A protein surface crowded with arginine, lysine and histidine poses an awkward chemical problem. A binder has to displace water from these polar groups and offer them new partners, with few exposed hydrophobic residues to help. The site here mixes such side chains with an aspartate, prolines and a tryptophan, spread over loops, strands and helices. It belongs to a bacterial protein containing the N-terminal domain of an Mrr-like restriction system protein, and the binder is an antibody Fv. All structures and binding effects described here are computed, and none is measured in a lab.

Target sequence: MSKPDQIEVENVNHPDRRHNVDATKYQAVRKTLLEILPAKSPGLTQKQVQEQIKAKLPDELFPGGAKSGWWAKTVQLDLEAKSIIVRERTTPLRWYRS

Starting antibody: VH: QVQLVQSGAEVKKPGSSVKVSCKASGGTSSSLSISWVRQAPGQGLEWMGWIILTRGKTNYAQKFQGRVIITADESSNTAYMELNSLKSEDTAVYYCAKYGEYNPGYYGSGNDNALAIWGQGTMVTVSS VL: DIVLTQTPLSLPVSLGDQASISCRSSQSIDEDDDDLSPHWYLQKPGQSPKLLIYKISNRASGVPDRFSGSGSGTDFTLKISRVEAEDLGVYFCSQPLEKMRFTFGAGTKLELK

Predicted complex (target, then binder):
Amino acid sequence: MSKPDQIEVENVNHPDRRHNVDATKYQAVRKTLLEILPAKSPGLTQKQVQEQIKAKLPDELFPGGAKSGWWAKTVQLDLEAKSIIVRERTTPLRWYRS
Amino acid sequence: QVQLVQSGAEVKKPGSSVKVSCKASGGTSSSLSISWVRQAPGQGLEWMGWIILTRGKTNYAQKFQGRVIITADESSNTAYMELNSLKSEDTAVYYCAKYGEYNPGYYGSGNDNALAIWGQGTMVTVSS
Amino acid sequence: DIVLTQTPLSLPVSLGDQASISCRSSQSIDEDDDDLSPHWYLQKPGQSPKLLIYKISNRASGVPDRFSGSGSGTDFTLKISRVEAEDLGVYFCSQPLEKMRFTFGAGTKLELK
């Protein structure tokens, strides 16, 4: 189990790595990601995810959208490692909920 | 400084198997991830698969699925690549290579997904 | 699967020439996706490959500054400002994929005219 106030994330691109991030920010991003991603193909591109996440994250946690891109990608890579979302090998790549 | 030292050259008959070793020594690494890459004479590089030594987790290229078995002995920091049902087209130099170090403070930075250190290669010749 | 197309396959040069090698990927990368960014390896005659450039433009330790990498989207380039004899060999681009998978280009042989 993770420490209080932190959660351990995985990275689908680096299955040999794990690290801890702020749990409150993680959960806010996770909730938003699962709300914006389609339930089936076709998914959203990385650009579409980044744009929609920035628009929807709570300003109190992410003032002015600061670091929203890093957080979106961090949580996205974790959810993909856990098979909660899937990657479509389109050009560009797309993601949707499993 | 990490070094990868591989077992010596082998001559094999078609239908047999070969097992190449790759021992990591030196340096300080919290995790050791090894890829196997081969190169037929005069040809390019072909990825075969990887292993994460500490967990024994593997991943194989589709072309080699069912013929390659990658294993490890964590206590000796040694990875092994076994290729079964050898054919003449399996004649190649087989390399092991170590992924670069992961730096958790620098997401997506460094050479962490590159093959940073390579073994000397092991020539495997398959001929009747 | 991702296909990397290197051009040219053979690049004859004179010492002191500028050299340029292209790698085109079948998979476009987004601006912020460093985990999919290509690498370059050099294999000198009779030697193992060695990492030369990682993540498009970063020189590996000990690589001289006459080597530079650039690119975005699907198009990536390795340049050598002044070719030296020690630079001769085969250059491979490689693109990482998810799950620590990756692929190689076919290689470009840099050789004397």
């Amino acid at each position: 189990m993770s420490k209080p106030d932190q959660i351990e994330v995985e990275n689908v691109n680096h299955p040999d790595r794990r690290h801890n991030v702020d749990a409150t920010k993680y959960q806010a991003v996770r909730k938003t990601l699962l709300e914006i991603l389609p339930a089936k193909s076709p998914g959203l591109t990385q650009k579409q995810v980044q744009e929609q996440i920035k628009a929807k994250l709570p300003d109190e946690l992410f003032p002015g959208g600061a670091k929203s891109g890093w957080w979106a990608k961090t949580v996205q890579l974790d959810l993909e490692a856990k098979s909660i979302i899937v990657r479509e090998r389109t050009t560009p790549l797309r993601w949707y909920r499993s | 400084q990490v070094q990868l030292v591989q077992s010596g050259a082998e001559v094999k008959k078609p239908g047999s198997s070969v097992k190449v070793s790759c021992k990591a020594s030196g340096g300080t690494s919290s995790s050791l991830s090894i890829s196997w890459v081969r190169q037929a004479p005069g040809q390019g590089l072909e990825w075969m698969g990887w292993i994460i030594l500490t967990r024994g987790k593997t991943n194989y290229a589709q072309k080699f699925q069912g013929r390659v078995i990658i294993t490890a002995d964590e206590s000796s920091n040694t990875a092994y690549m076994e290729l079964n049902s050898l054919k003449s087209e399996d004649t190649a130099v087989y390399y092991c290579a170590k992924y670069g170090e992961y730096n958790p403070g620098y997401y997506g930075s460094g050479n962490d997904n590159a093959l940073a250190i390579w073994g000397q290669g092991t020539m495997v010749t398959v001929s009747s | 699967d991702i296909v990397l197309t290197q051009t040219p396959l053979s690049l004859p040069v004179s010492l002191g020439d500028q050299a340029s090698i292209s790698c085109r990927s079948s998979q476009s990368i987004d601006e912020d996706d460093d985990d999919l960014s290509p690498h370059w390896y050099l294999q000198k005659p009779g030697q193992s490959p060695k990492l030369l450039i990682y993540k498009i433009s970063n020189r590996a330790s000990g690589v001289p500054d006459r080597f530079s990498g650039s690119g975005s989207g699907t198009d990536f380039t390795l340049k050598i400002s002044r070719v030296e004899a020690e630079d001769l060999g085969v250059y491979f681009c490689s693109q990482p994929l998810e799950k620590m998978r990756f692929t190689f280009g076919a290689g470009t042989k840099l050789e004397l005219k």

Antibody residues are marked HC for heavy chain or LC for light chain and numbered sequentially along each chain, without an antibody numbering scheme. Unmarked residues are the target's. Each mutant is built on and compared with the baseline, the best design so far.

Q: What does HC K57H + HC Y107N do, in CDR-H2 and CDR-H3?

A: The score is about the same, and the baseline stays. HC K57 only grazes P15, while HC Y107 rests against K73 on a target helix. Neither replacement keeps a steady contact, which suggests that these interactions contribute little in the starting pose.

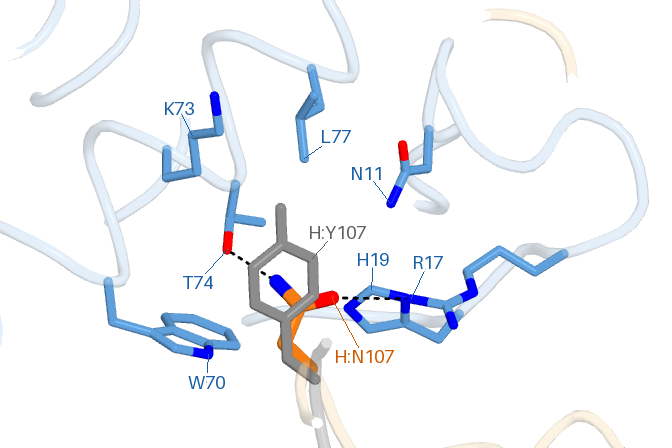
HC Y107N near K73, W70 and L77, with the old side chain in gray, the new one in orange and target residues in blue. The close-ups each come from a single predicted structure, whose polar contacts are dashed; the text goes by what most predictions agree on, which may be fewer bonds.

Q: How about two lysines in CDR-H3, HC Y99K + HC Y106K?

A: The pair is computed to be favorable and becomes the baseline. Neither tyrosine has a steady target contact, but HC K99 hydrogen bonds to H14 and forms a salt bridge with D16. HC S33 also packs against D16, while LC M100 loses a backbone hydrogen bond to N13.

Pairing with the aspartate plausibly outweighs the new lysine's proximity to the positive R17. HC K106 makes no steady contact, though its share of the gain is not tested separately.

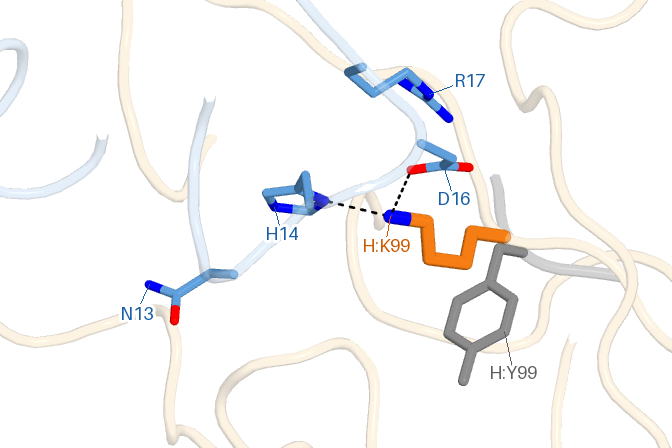
HC Y99K beside H14, D16 and R17.

Q: What happens with LC Q27Y + LC M100H, in CDR-L1 and CDR-L3?

A: The modelled interface deteriorates. LC Y27 preserves the glutamine's hydrogen bond to the T90 backbone and its packing on L93. LC M100 lies against both P15 and D16, however, and histidine retains only P15. The salt bridge from LC E98 to R87 also disappears. A flexible methionine may follow this loop better than a ring can.

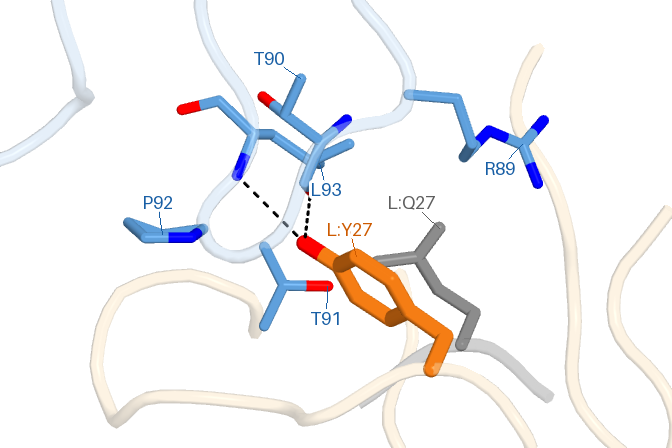
LC Q27Y beside T90 and L93.

Q: And HC P104I in CDR-H3, in the combination HC P104I + LC M100Y?

A: This mutant is predicted to bind more weakly. HC I104 packs on H19 as the proline does, but loses the backbone hydrogen bond to W70. LC Y100, like the histidine before it, keeps P15 and gives up D16. New CDR-L1 contacts with T91, L93 and R87 do not compensate, and LC E98 again loses its bridge to R87.

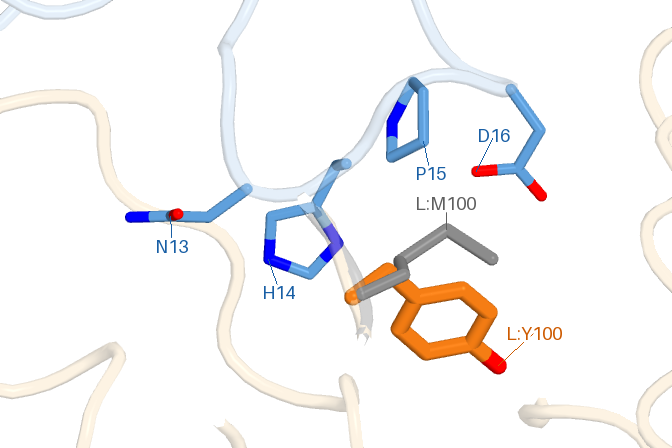
LC M100Y beside P15 and D16.

Q: What if the pairing is HC P104I + LC Q27S?

A: It is inferior by the score. The isoleucine again holds H19 without the bond to W70. LC S27, probably too short to stand in for glutamine, loses both the T90 hydrogen bond and the L93 packing and merely brushes T91. Either substitution could be responsible.

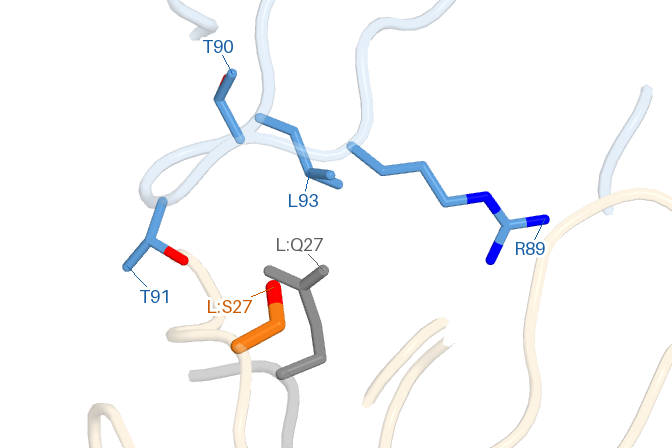
LC Q27S near T90, T91 and L93.

Q: What comes of trimming two CDR-H3 side chains with HC Y102F + HC P104A?

A: The predicted binding hardly changes, so the baseline stands. Without the hydroxyl, HC F102 loses the hydrogen bond to N11. It also leaves H14, but still packs on R17. HC A104 gives up both H19 and W70, and HC D112 comes off H14.

The contacts do not explain why so much loss is tolerated. They do suggest that the missing W70 bond alone cannot account for the two isoleucine mutants.

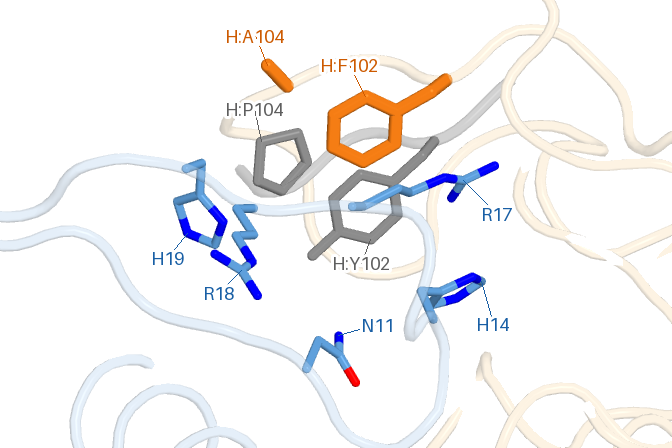
HC Y102F + HC P104A near N11, H14, R17 and H19.

Q: Does adding a hydroxyl in CDR-L3, LC F102Y, make a difference?

A: The modelled interface improves, and the substitution is carried forward. Neither ring steadily touches the target. Elsewhere, HC N113 gains packing on H14 as HC D112 loses it, and HC Y107 leaves K73 and L77. An indirect effect on loop arrangement is possible, but the contacts offer no clear reason for the gain.

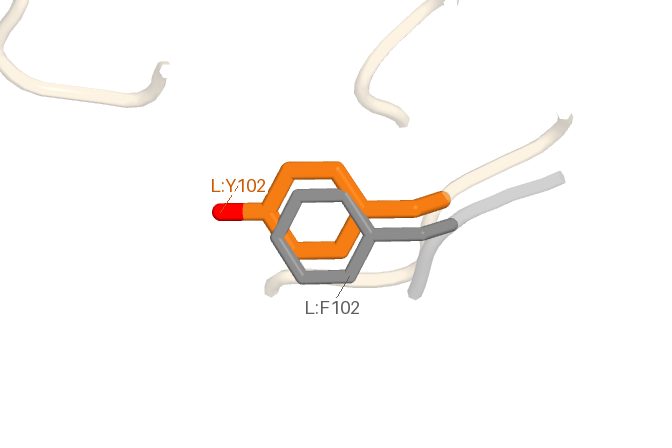
LC F102Y, with no target residue close enough to be drawn.

Q: What about LC L97Y, also in CDR-L3?

A: This substitution is computed to be unfavorable. The leucine only skims R89, whereas tyrosine packs against it, and HC Y107 returns to K73. Meanwhile R89 loses its packing with LC I2 and is no longer close to the like-charged LC R101. These trades do not clearly explain the decline, and they show that an extra aromatic contact need not help.

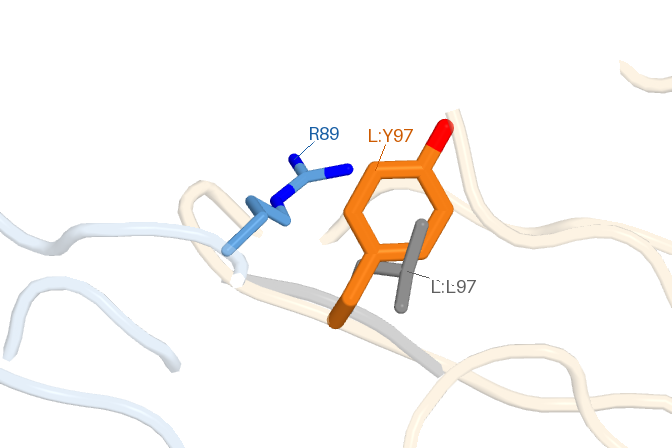
LC L97Y beside R89.

Q: How does CDR-H1 respond to HC S31K + HC S33Y?

A: The mutant is predicted to bind much more weakly. Both serines hydrogen bond to D16, and HC S33 packs against it too, but their larger replacements scarcely reach it. LC M100 also loses D16, and HC K99 loses its bond to H14, although LC D35 gains packing there. Bulky residues probably disturb the close polar fit around the aspartate.

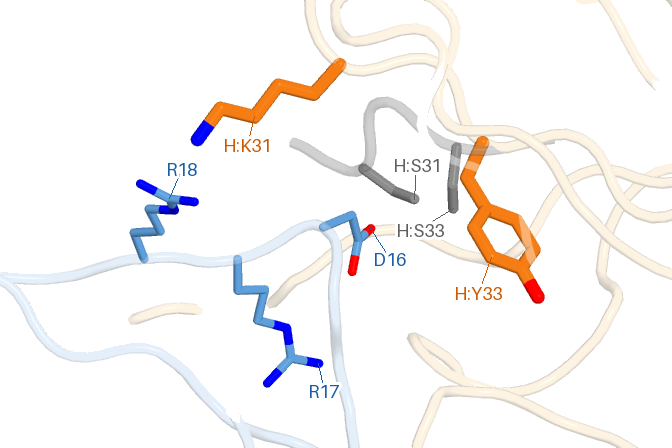
HC S31K + HC S33Y near D16, R17 and R18.

Q: What about HC S31R + HC E101F, spanning CDR-H1 and CDR-H3?

A: The score stays roughly level, and the baseline is kept. HC R31 exchanges the serine's D16 hydrogen bond for packing on R17. HC position 101 has no steady contact with either side chain, while HC Y107 picks up K73 and LC D35 picks up H14. Since HC position 31 can accept a long cation here, HC S33Y looks the likelier cause of the previous drop.

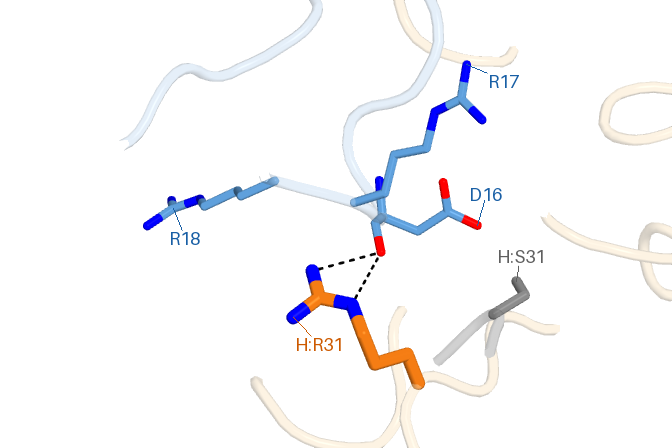
HC S31R near D16, R17 and R18.

Q: What does HC Y107N do by itself?

A: Its computed effect is about neutral, and it is not adopted. In this baseline the tyrosine has no steady target contact, and the asparagine makes none either, so there seems to be little to lose.

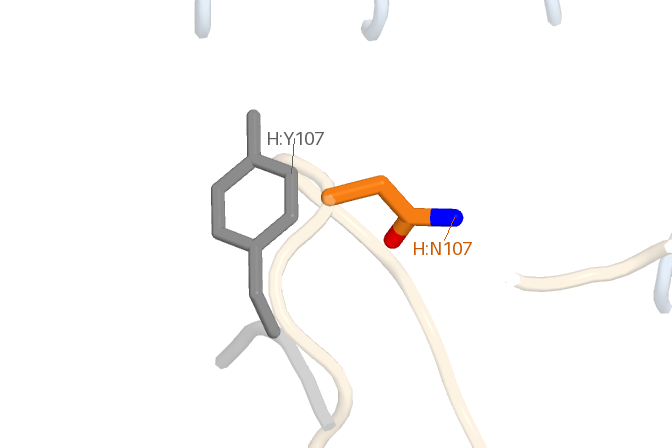
HC Y107N, with the old binder laid onto the new pose and no target residue close enough to be drawn.

Q: What follows from HC G105V + LC D35N, in CDR-H3 and CDR-L1?

A: The mutant is superior by the score and takes over as the baseline. HC V105 makes a backbone hydrogen bond to W70, where glycine has no steady contact. HC E101 gains a salt bridge to R17, and HC Y102 hydrogen bonds to and packs on N11.

In exchange, LC N35 drops the aspartate's hydrogen bonds to N13 and H14, HC N113 leaves H14, and LC I2 leaves R89. Valine restricts the backbone far more than glycine, so it may hold CDR-H3 in a shape that suits the target.

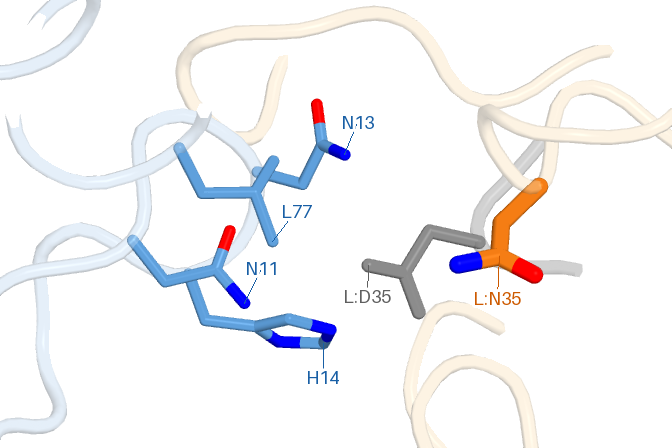
LC D35N near N13 and H14.

Q: How does HC R55W + HC Y102D fare, in CDR-H2 and CDR-H3?

A: The modelled interface deteriorates sharply. HC W55 removes a like charge near R18 and packs on D16 and R18, but sacrifices the arginine's hydrogen bond to the P15 backbone. HC D102 forms a salt bridge with R17 while giving up the tyrosine's contacts with N11, H14 and H19.

HC E101 loses its own bridge to R17, and HC P104 releases H19 and W70. Better charge matching on paper apparently cannot replace this network, though the two substitutions are not separated.

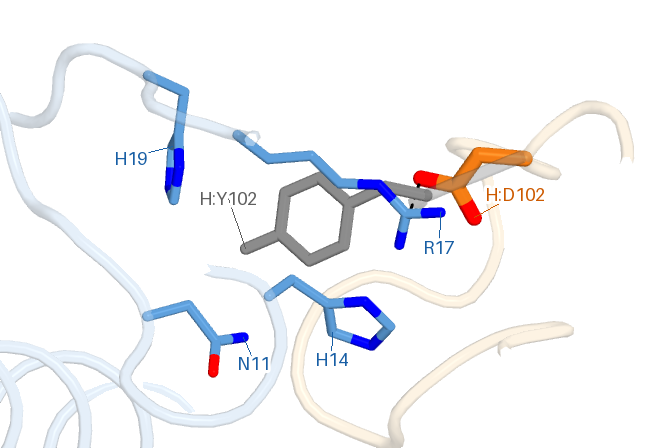
HC Y102D among N11, H14, R17 and H19.

Q: What happens with the reversion HC V105G, leaving LC N35 in place?

A: Predicted binding is far weaker. The backbone bond to W70 goes, along with the HC E101 bridge to R17 and the HC Y102 contacts with N11. A new backbone bond from HC G110 to H14 does not make up for them. This single substitution shows that the valine matters in this background, and it supports the idea that it organizes its neighbors.

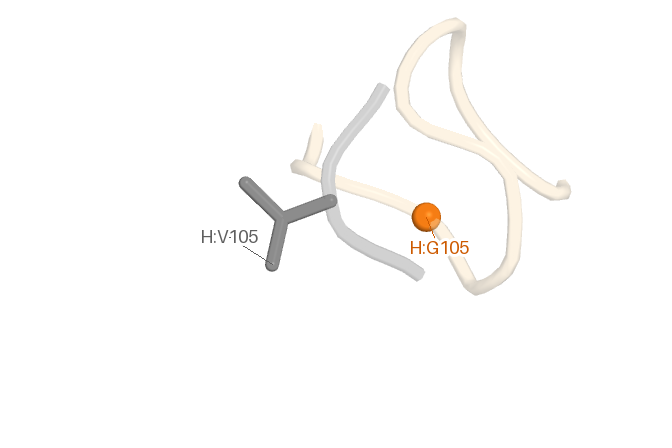
HC V105G, with the old binder laid onto the new pose and no target residue close enough to be drawn.

Q: What is the effect of HC Y107T + LC Q27L?

A: The pair is computed to be strongly unfavorable. In the current baseline, HC Y107 packs against H19 and the helix residues W70, K73, T74 and L77, and hydrogen bonds to T74. Threonine keeps none of this. LC L27 trades the T90 hydrogen bond for packing on R89, and the HC E101 bridge to R17 and HC Y102 contacts with N11 vanish again.

The tyrosine is dispensable in earlier poses but may matter once it is seated on the helix. The LC substitution could share the blame.

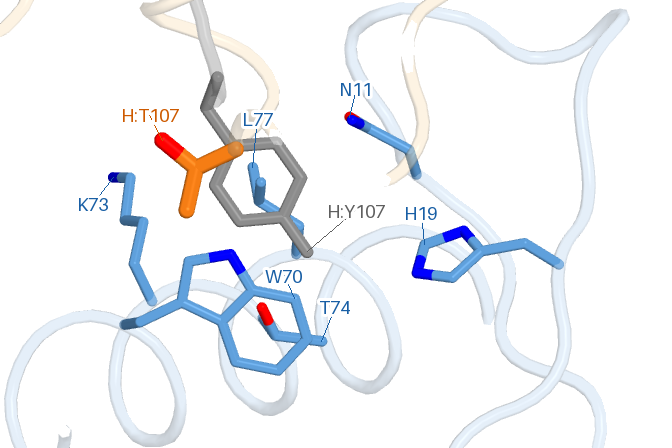
HC Y107T near H19, W70, K73, T74 and L77.

Q: And HC P104N + HC Y107L, both in CDR-H3?

A: This mutant is inferior by the score. HC N104 preserves the proline's contacts with H19 and W70. HC L107 keeps W70 and K73 but misses H19, T74 and L77, and HC Y102 loses its N11 packing and H19 hydrogen bond. CDR-L1 gains some packing on Q46 and L93. Leucine seems to be only a partial substitute for a broad ring with a hydroxyl.

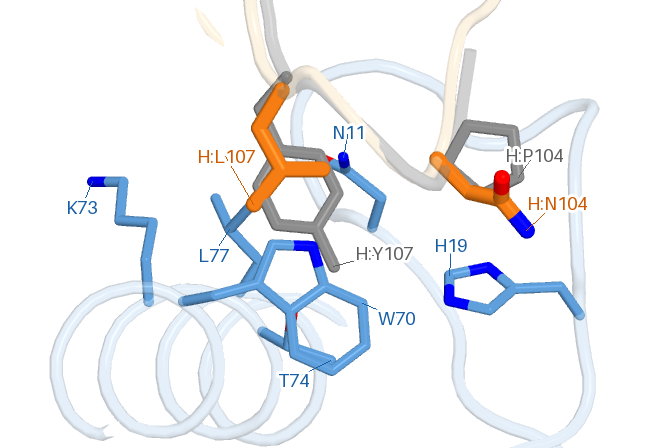
HC P104N + HC Y107L near H19, W70, K73 and T74.

The best design overall carries HC Y99K + HC G105V + HC Y106K + LC D35N + LC F102Y. It is predicted to bind far more tightly than the starting antibody, with a confidently modelled interface.

Final antibody: VH: QVQLVQSGAEVKKPGSSVKVSCKASGGTSSSLSISWVRQAPGQGLEWMGWIILTRGKTNYAQKFQGRVIITADESSNTAYMELNSLKSEDTAVYYCAKKGEYNPVKYGSGNDNALAIWGQGTMVTVSS VL: DIVLTQTPLSLPVSLGDQASISCRSSQSIDEDDDNLSPHWYLQKPGQSPKLLIYKISNRASGVPDRFSGSGSGTDFTLKISRVEAEDLGVYFCSQPLEKMRYTFGAGTKLELK

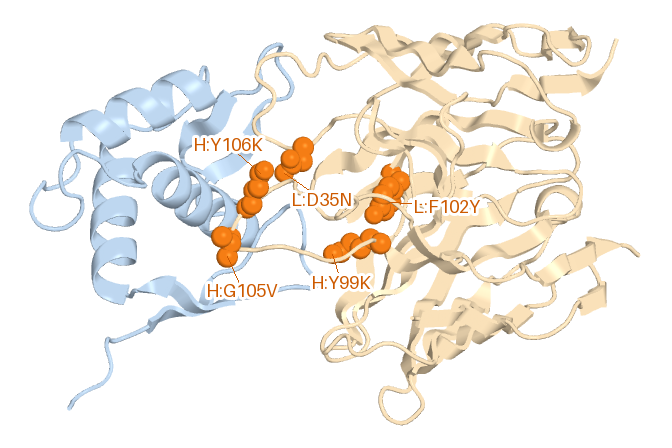
The final complex, with the target in pale blue, the binder in pale orange and side chains that differ from the start as orange spheres.

The predictions favor a binder that closely surrounds the target loop from N11 to R18. D16 suits a small hydrogen bond donor at HC position 33 and a lysine at HC position 99. P15 is covered by HC W50, HC I52 and a flexible methionine at LC position 100, while HC R55 bonds to its backbone.

In CDR-H3, valine is favored over glycine at HC position 105. With it in place, tyrosine at HC position 102 spans N11, H14, R17 and H19, and tyrosine at HC position 107 covers the helix around W70. Acidic side chains meet the basic residues: HC E101 pairs with R17, LC D34 with K73 and R87, and LC E98 with R87 and R89. LC Q27 supplies a long polar side chain for the T90 backbone, and tyrosine is preferred at LC position 102 for reasons that remain unclear.

The modelled results argue against bulk at HC position 33, rings at LC positions 97 and 100, isoleucine at HC position 104, and smaller nonaromatic residues in place of the two seated HC tyrosines. Most of these cautions come from paired substitutions, so they are less certain than the preferences for HC V105, LC L97 and LC Y102, each of which is compared on its own.